Nanobody variants against a bacterial STAS/SEC14 domain-containing protein

The target, a STAS/SEC14 domain-containing protein: MFEITQCGDNRIDMSFGGKLDSEEMKALLDEFVDKTKDVENGTMLYTIHEFDFPTLSAIGVELTRLPELFRHTRKFKKVAVLAEQQWIRKISELEGMLFPGLDIKGFPPNDTENAEAWLTQ

The starting nanobody (numbered sequentially, not by an antibody scheme): QVQLVETGGGSVQAGDSLTLSCAASERTLGIYIIGWYRQVPGKEREPVAALSTVNGRTNYADSVEGRFTISRDNAKNTMYLRMSSLKPEDTAVYYCAASPSPLSPLGFAYWGQGTQVTVSS

Computed backbone of the complex, before any changes:
Amino acid sequence: MFEITQCGDNRIDMSFGGKLDSEEMKALLDEFVDKTKDVENGTMLYTIHEFDFPTLSAIGVELTRLPELFRHTRKFKKVAVLAEQQWIRKISELEGMLFPGLDIKGFPPNDTENAEAWLTQ
Amino acid sequence: QVQLVETGGGSVQAGDSLTLSCAASERTLGIYIIGWYRQVPGKEREPVAALSTVNGRTNYADSVEGRFTISRDNAKNTMYLRMSSLKPEDTAVYYCAASPSPLSPLGFAYWGQGTQVTVSS
Repeated sequence: MFEITQCGDNRIDMSFGGKLDSEEMKALLDEFVDKTKDVENGTMLYTIHEFDFPTLSAIGVELTRLPELFRHTRKFKKVAVLAEQQWIRKISELEGMLFPGLDIKGFPPNDTENAEAWLTQ
Repeated sequence: QVQLVETGGGSVQAGDSLTLSCAASERTLGIYIIGWYRQVPGKEREPVAALSTVNGRTNYADSVEGRFTISRDNAKNTMYLRMSSLKPEDTAVYYCAASPSPLSPLGFAYWGQGTQVTVSS
């Protein structure tokens, strides 16, 4: 399952969990692109629920969608990742450091208050 | 569809060097992050190294900083992990990954099958 919510000017809340099939993943990508099209210098609260993560190639994500996905992720300046699995938090932070102007920070799922405080700094 | 295949794993002695290769089956348009991850059975997967294909920046886990080097050869559609000064704690299955976005887990579109590295004392 997934959920994407526009929470005011340039704020997106996103949650992701469970097993997604290829149709659900396509719907996720369509909704993400649509809801982020007008974002500038955005902030995101990204909640990742514990579940098995199949590769996107195993669930049918089209290669032609990837440049569009990247263009829309570039609209964000700060992303707080709430995840139970520590390796997800570590990977998110490591990848965020590759891109100047983007900050990604991981938080345990019960630490929403600190995540919100960090996003507003 | 992009397939990633790791090679170069094996058994070595502590202090040795080893280079892992990850070949992509075709050019990876829309892939902006490449990385190496490792997993010891019964433990969480952990990041080792990541590289941005956009700006060439790299980042490393603290445990491998100064010993491991990630690189890419665009002409061969291949990325590498050069591991030096190997320690028994580096023993793990190493996976390469290619991502369209720094927003994990959306960024784990493609994973390799893994290659075993074993470091004896």

Nothing here was measured experimentally; all structures and binding effects are computational predictions.

With Y32R/A109G, binding to the target was predicted to be much poorer than for the starting nanobody, which remained the working design. Binder Y32, in CDR1, had rested against target P67 and F70, while A109 in CDR3 only grazed T55, L56 and S57. The variant could not be placed reliably on the target. A charged arginine may have suited that nonpolar patch poorly, or glycine may have made CDR3 too flexible.

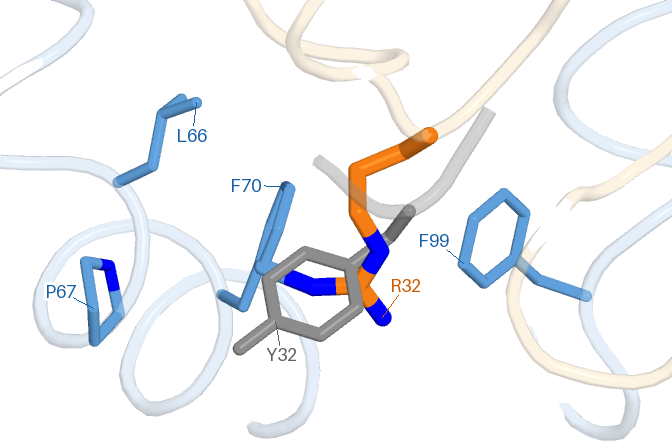
Y32R near target L66, P67, F70 and F99, with the old side chain gray, the new one orange and target residues blue. In every panel, a dashed line is a polar contact in that particular model; a bond that most other predictions lack is treated as absent in the text.

The predicted effect of A50V/L103F on target engagement was a clear improvement, and both swaps entered the working design. In CDR2, V50 kept alanine's contact with target L94 and added L98. In CDR3, L103 had touched target M44, T73 and V79; F103 also reached Y46, F76, L102 and I104, and its backbone hydrogen-bonded to E95. Fuller nonpolar packing, from either swap or both, probably outweighed the loss of hydrogen bonds from binder Y37 to target E95 and from binder N59 to the target L94 backbone.

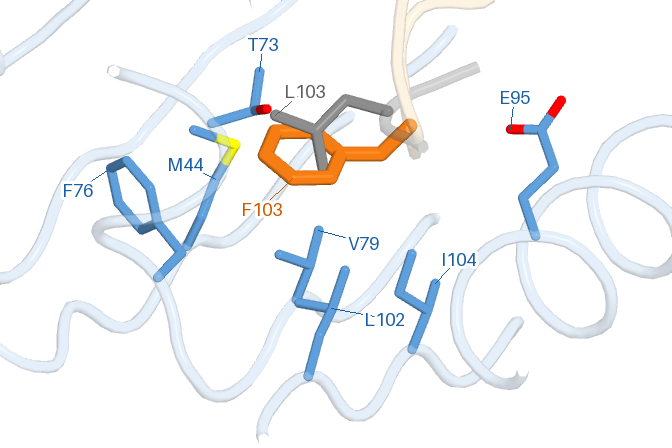
L103F among target M44, T73, F76, V79, L102 and I104.

The modelled grip of the L51N/L106R variant loosened sharply, and it was dropped. Binder L106 had lain against target M25, whereas L51 in CDR2 only brushed L98. No dependable complex emerged. Arginine may have brought charge into a greasy site, and asparagine could have disturbed the nanobody's own packing.

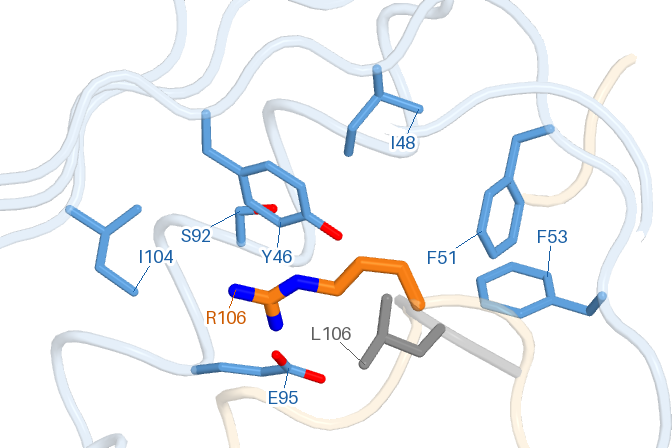
L106R, overlaid on the earlier pose, near target Y46, I48, F51 and F53.

With Y32F/R57F, binding was expected to be much poorer, so neither swap was kept. Binder R57, in CDR2, had hydrogen-bonded to the backbone of target L98 and leaned on L98 and P100. A phenylalanine side chain cannot donate that bond. Y32F removed only a hydroxyl from the ring beside target P67 and F70. The variant's placement was too uncertain to show which change mattered.

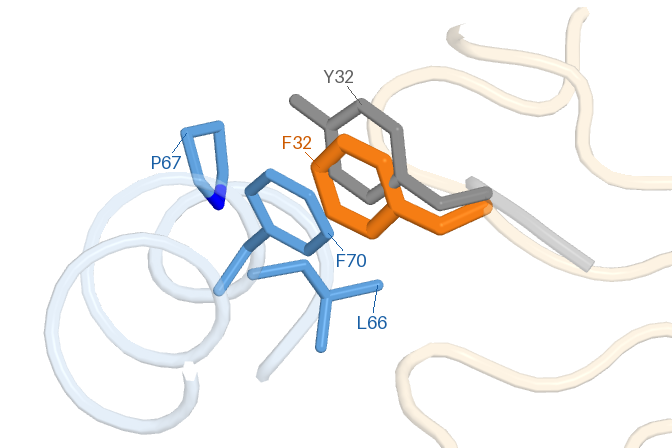
Y32F beside target L66, P67 and F70.

Predicted engagement with G107L/A109S was comparable to that of the working design, which stayed unchanged. Binder G107 had scarcely met target F51 and L56, and leucine there gained a contact with F16. S109 remained marginal near target L56, as alanine had been. Framework P47 lost its contact with target W87, so gain and loss may have cancelled.

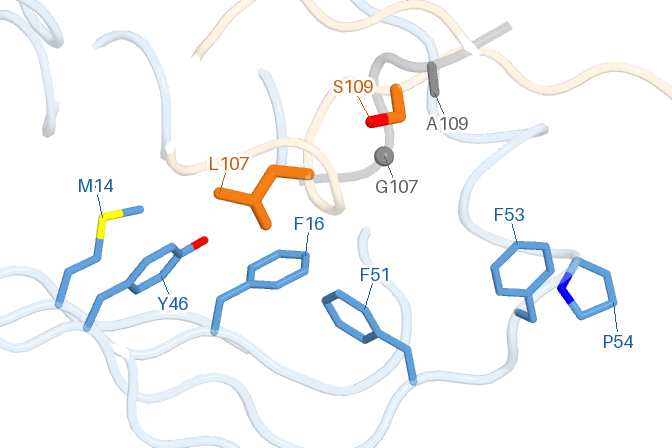
G107L and A109S near target F16, Y46, F51, F53 and P54.

The computed grip of the N55D/S104A variant weakened greatly, and it was set aside without a credible bound structure. Binder N55, in CDR2, had hydrogen-bonded to the backbone of target L98, while S104 only skimmed L69. Aspartate has a similar shape to asparagine but lacks its donor group and carries a negative charge, which could have broken that link.

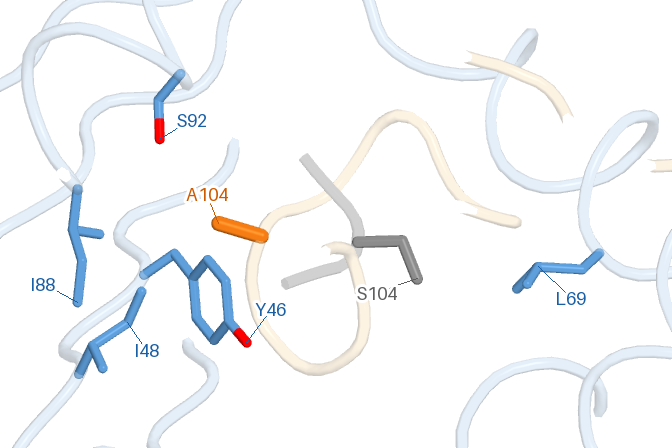
S104A near target Y46, I48, L69, I88 and S92.

With I33N/F108Y, binding was likely to be far poorer, and the working design stood. Binder I33, in CDR1, had nestled against target E95, L98 and F99; F108 had made only slight contact with P54 and L56. Both swaps put polar groups beside largely nonpolar surface, a plausible reason why the variant had no well-defined position on the target.

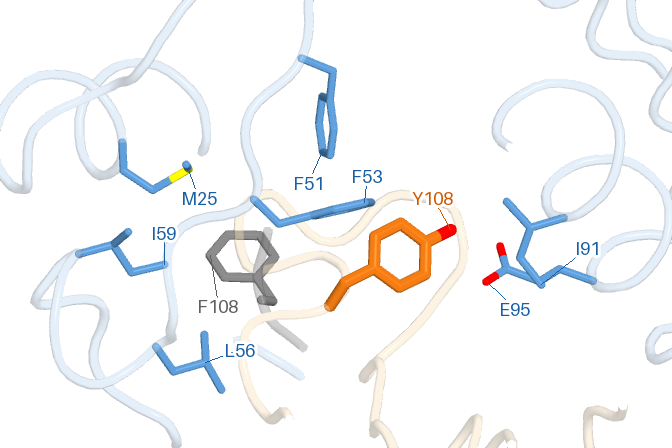
F108Y, overlaid on the earlier pose, near target M25, F51, F53, L56 and I59.

The predicted effect of S101D/F103L was about neutral, and the pair was not adopted. Binder D101 touched target F70 and T73, just as serine had. L103 kept target T73, F76 and V79 but gave up M44, L102 and I104, and its backbone hydrogen-bonded to Y46 instead of E95. The bond from binder Y37 to target E95 returned, perhaps compensating. Leucine at 103 was evidently tolerable in this setting.

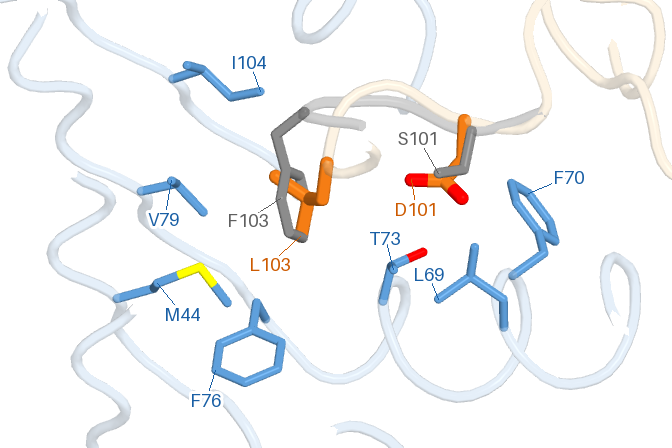
F103L and S101D near target M44, F70, T73, F76 and V79.

The modelled grip of the L29W/V54Y variant tightened clearly, and it became the working design. In CDR2, V54 had touched only target F70. Y54 spread across F70, R74 and F99 and hydrogen-bonded to R74, as suits an aromatic ring with a polar tip. Binder W29 merely brushed target L63 and L66, much as leucine had brushed L66. The contacts pointed toward Y54 as the source of the gain, although neither swap was tried alone.

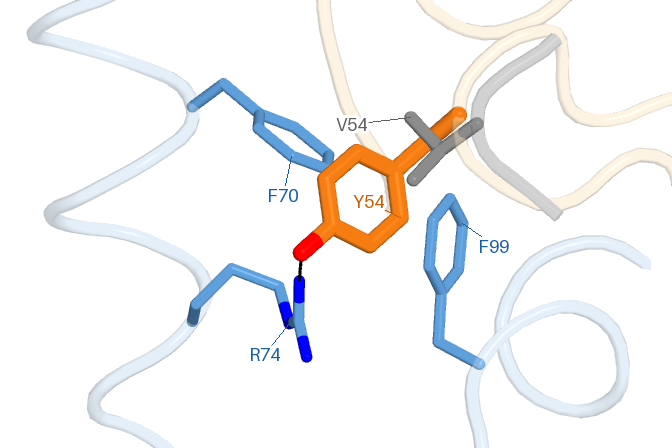
V54Y beside target F70, R74 and F99.

With F103R/P105S, binding was predicted to be much poorer, and the variant was discarded. Binder F103 had occupied the mostly hydrophobic pocket lined by target M44, Y46, F76, V79, L102 and I104, and P105 had sat against M14, F32 and L69. No trustworthy complex was obtained. Burying an arginine would probably be costly, and serine lacks proline's nonpolar ring and backbone restraint.

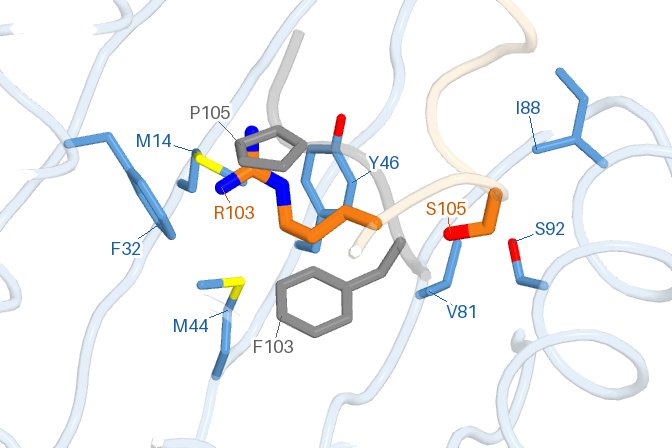
F103R and P105S, overlaid on the earlier pose, near target M14, F32, M44 and Y46.

Computed engagement with I33Y/A109I was greatly reduced, so these swaps went no further. Binder I33 had fitted against target E95, L98 and F99, while A109 hardly reached L56. Both replacements were bulkier, and the variant's binding mode was unresolved. Taken with the earlier asparagine variant, this suggested that position 33 needed a nonpolar side chain of moderate size, though partner swaps clouded both results.

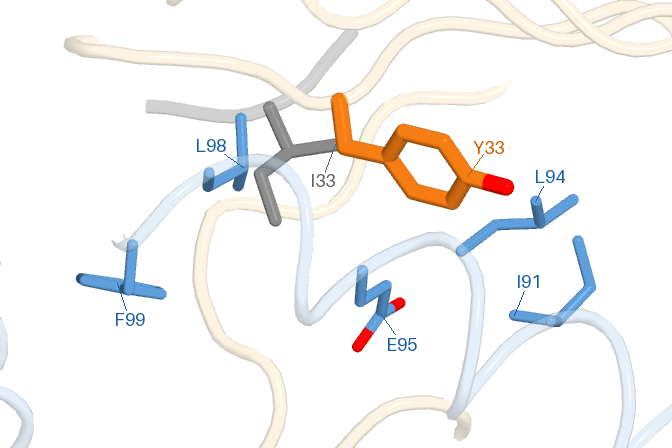
I33Y near target I91, L94, E95, L98 and F99.

The predicted grip of the R57F/P105L variant loosened drastically, leaving the working design in place. Phenylalanine again removed the group through which binder R57 bonded to the target L98 backbone. Leucine kept position 105 nonpolar, but changed the shape and stiffness of the loop where proline had met target M14, F32 and L69. Without a reliable model of the complex, either could have been responsible.

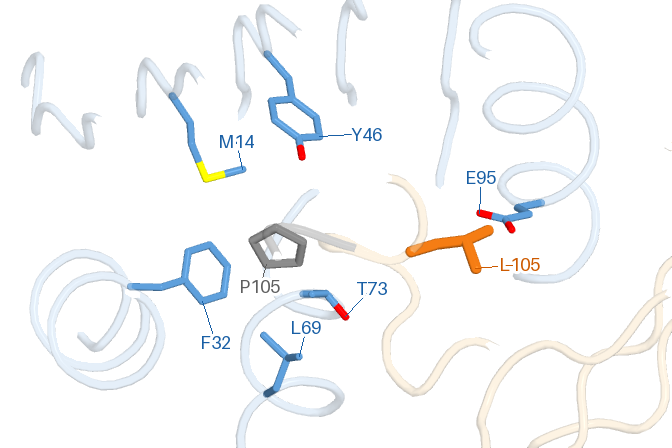
P105L, overlaid on the earlier pose, near target M14, F32, Y46 and L69.

With G30E/Y54A, binding was expected to be much poorer, and both swaps were rejected. Binder A54 retained target F70 but lost F99 and R74, including the hydrogen bond. E30, in CDR1, stayed peripheral near target L66, like the glycine before it. Nearby, binder Y32 lost target P67 and binder S52 lost target F99. New CDR3 contacts with target I59 and I91 apparently did not make up for this.

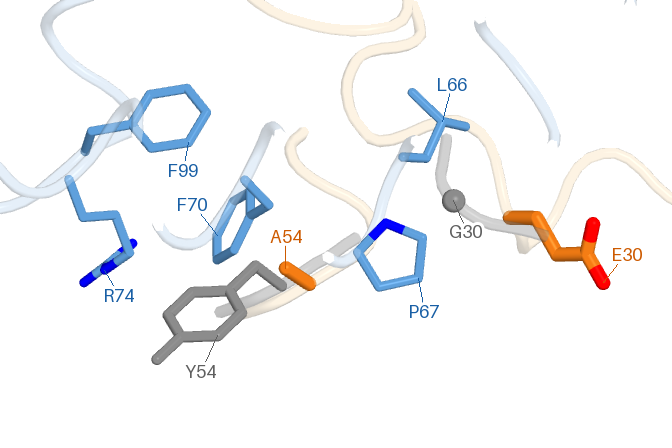
Y54A and G30E near target L66, P67, F70, R74 and F99.

The modelled effect of F103L/P105V was a clear drop in engagement, and the pair was not kept. Binder L103 held only target M44 and V79 of the former pocket. V105 left target M14, F32 and L69 and made only glancing contact around F16 and I48. Framework E44 also lost its hydrogen bond to the target Q86 backbone. Since leucine at 103 had been tolerated alongside D101, losing the proline may have contributed.

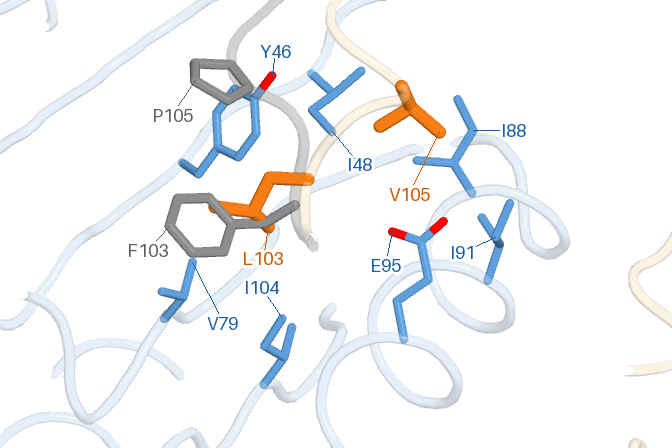
F103L and P105V near target Y46, I48, V79, I88 and I104.

The computed grip of the Y54Q/Y110D variant loosened clearly, and the working design was retained. Binder Q54, though able to form hydrogen bonds, touched only target F70, as valine and alanine had. D110 gave up tyrosine's contact with target L56 and just skirted S57. The CDR3 backbone gained hydrogen bonds to target Y46, but binder F103 lost target F76 and L102. Removing either tyrosine ring could have explained the decline.

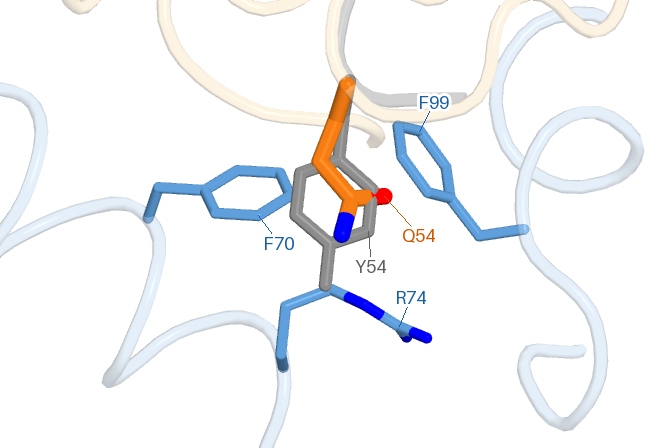
Y54Q beside target F70, R74 and F99.

With P100R/F108Y, binding was likely to be far poorer, and the variant was abandoned. Binder P100 had rested on target L66 and L69, and in this working design F108 was tucked against M25, P54, L56 and I59. No convincing bound arrangement was found. Adding a charge and a hydroxyl to these hydrophobic patches may have been unfavorable, as may releasing the backbone at 100.

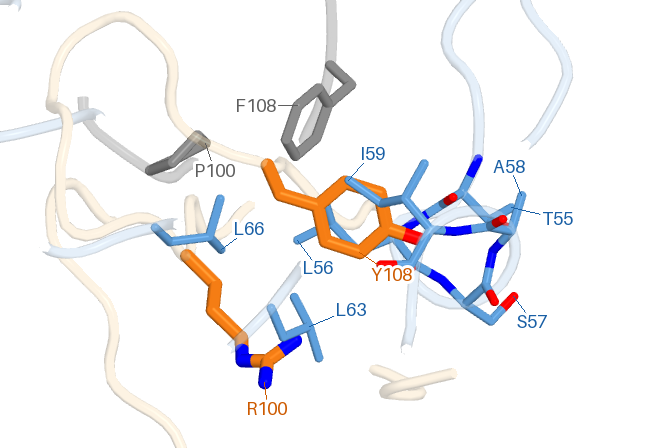
F108Y and P100R, overlaid on the earlier pose, near target L56, I59, L63 and L66.

Predicted engagement with Y32L/F103L fell steeply, so neither swap was carried forward. Binder L32 kept target F70 but lost P67, and L103 touched only Y46, T73 and V79. CDR3 appeared to shift: binder P100 and S104 picked up target E62, while binder S101 lost target F70 and T73. Shrinking both aromatic side chains together may have unseated the loop.

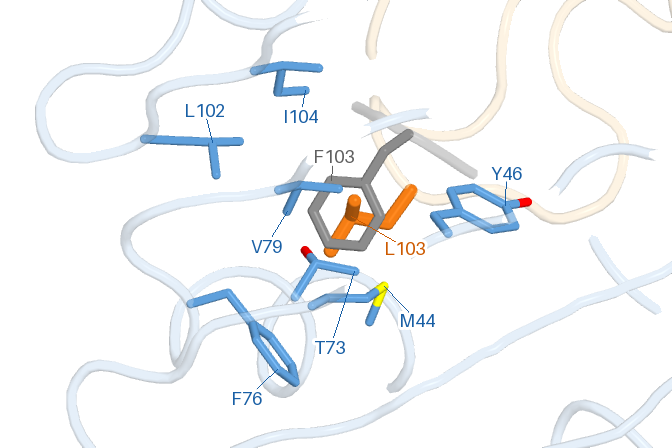
F103L among target M44, Y46, T73, F76, V79, L102 and I104.

The modelled grip of the P102G/P105Q variant slackened greatly, and it was not retained. Binder P102 had pressed against target F70, F99 and L102, whereas glycine made no lasting contact. Q105 exchanged target M14, F32 and L69 for I48 and a hydrogen bond to S92. Backbone hydrogen bonds to target Q86 and L98, from binder E44 and R57 respectively, also disappeared. The prolines had probably supplied both nonpolar surface and loop shape.

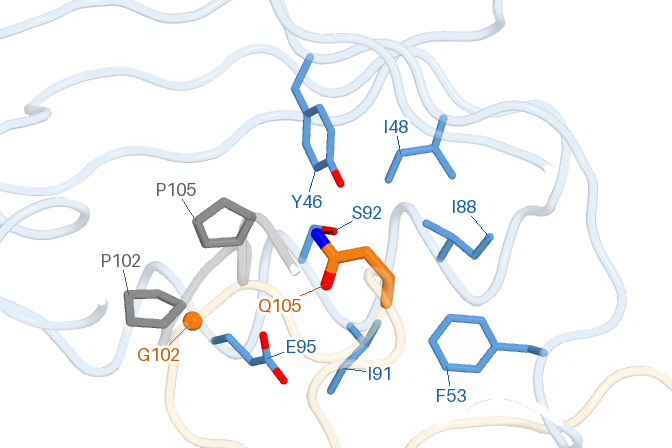
P105Q and P102G near target Y46, I48, F53, I88 and S92, with the old binder overlaid on the new pose.

The best design overall carried L29W/A50V/V54Y/L103F. It was predicted to bind far better than the starting nanobody, with a confidently modelled interface.

Its sequence: QVQLVETGGGSVQAGDSLTLSCAASERTWGIYIIGWYRQVPGKEREPVAVLSTYNGRTNYADSVEGRFTISRDNAKNTMYLRMSSLKPEDTAVYYCAASPSPFSPLGFAYWGQGTQVTVSS

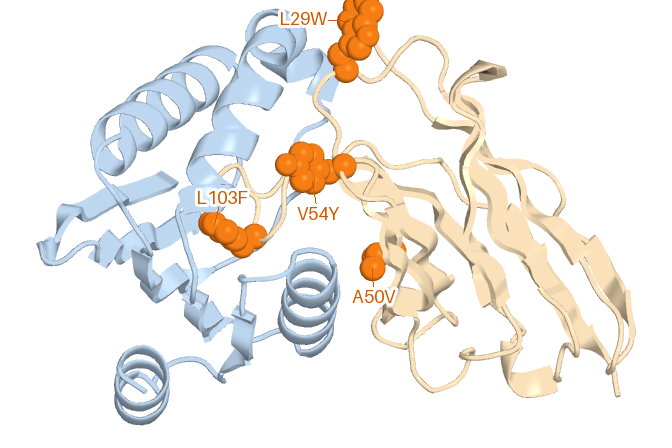
The whole final complex, with the target pale blue, the binder pale orange and side chains that differ from the start as orange spheres.

Overall, the predictions favored a largely hydrophobic CDR3, with the caveat that every swap was tried in a pair. Binder F103 filled the pocket around target M44, Y46, F76, V79 and I104 more fully than leucine did. Prolines at binder 100, 102 and 105 met nonpolar surface including target L69, F70 and F99, while binder L106 and F108 covered target M25 and its surroundings.

Outside CDR3, they favored tyrosine at binder 32 against target P67 and F70, tyrosine at 54 against F70, R74 and F99, and branched nonpolar side chains at 33 and 50 against L98. Hydrogen-bond donors at binder 55 and 57 suited the target L98 backbone, and framework E44, P47 and W111 supported the interface around target W87 and I91.

The predictions argued against replacing the CDR3 prolines, putting arginine at binder 103 or 106, adding a hydroxyl at 108, exchanging Y32 or I33, shrinking Y54, or removing the donors at 55 and 57. Binder positions 101, 107 and 109 tolerated the particular swaps S101D, G107L and A109S within their pairs, but without a predicted gain.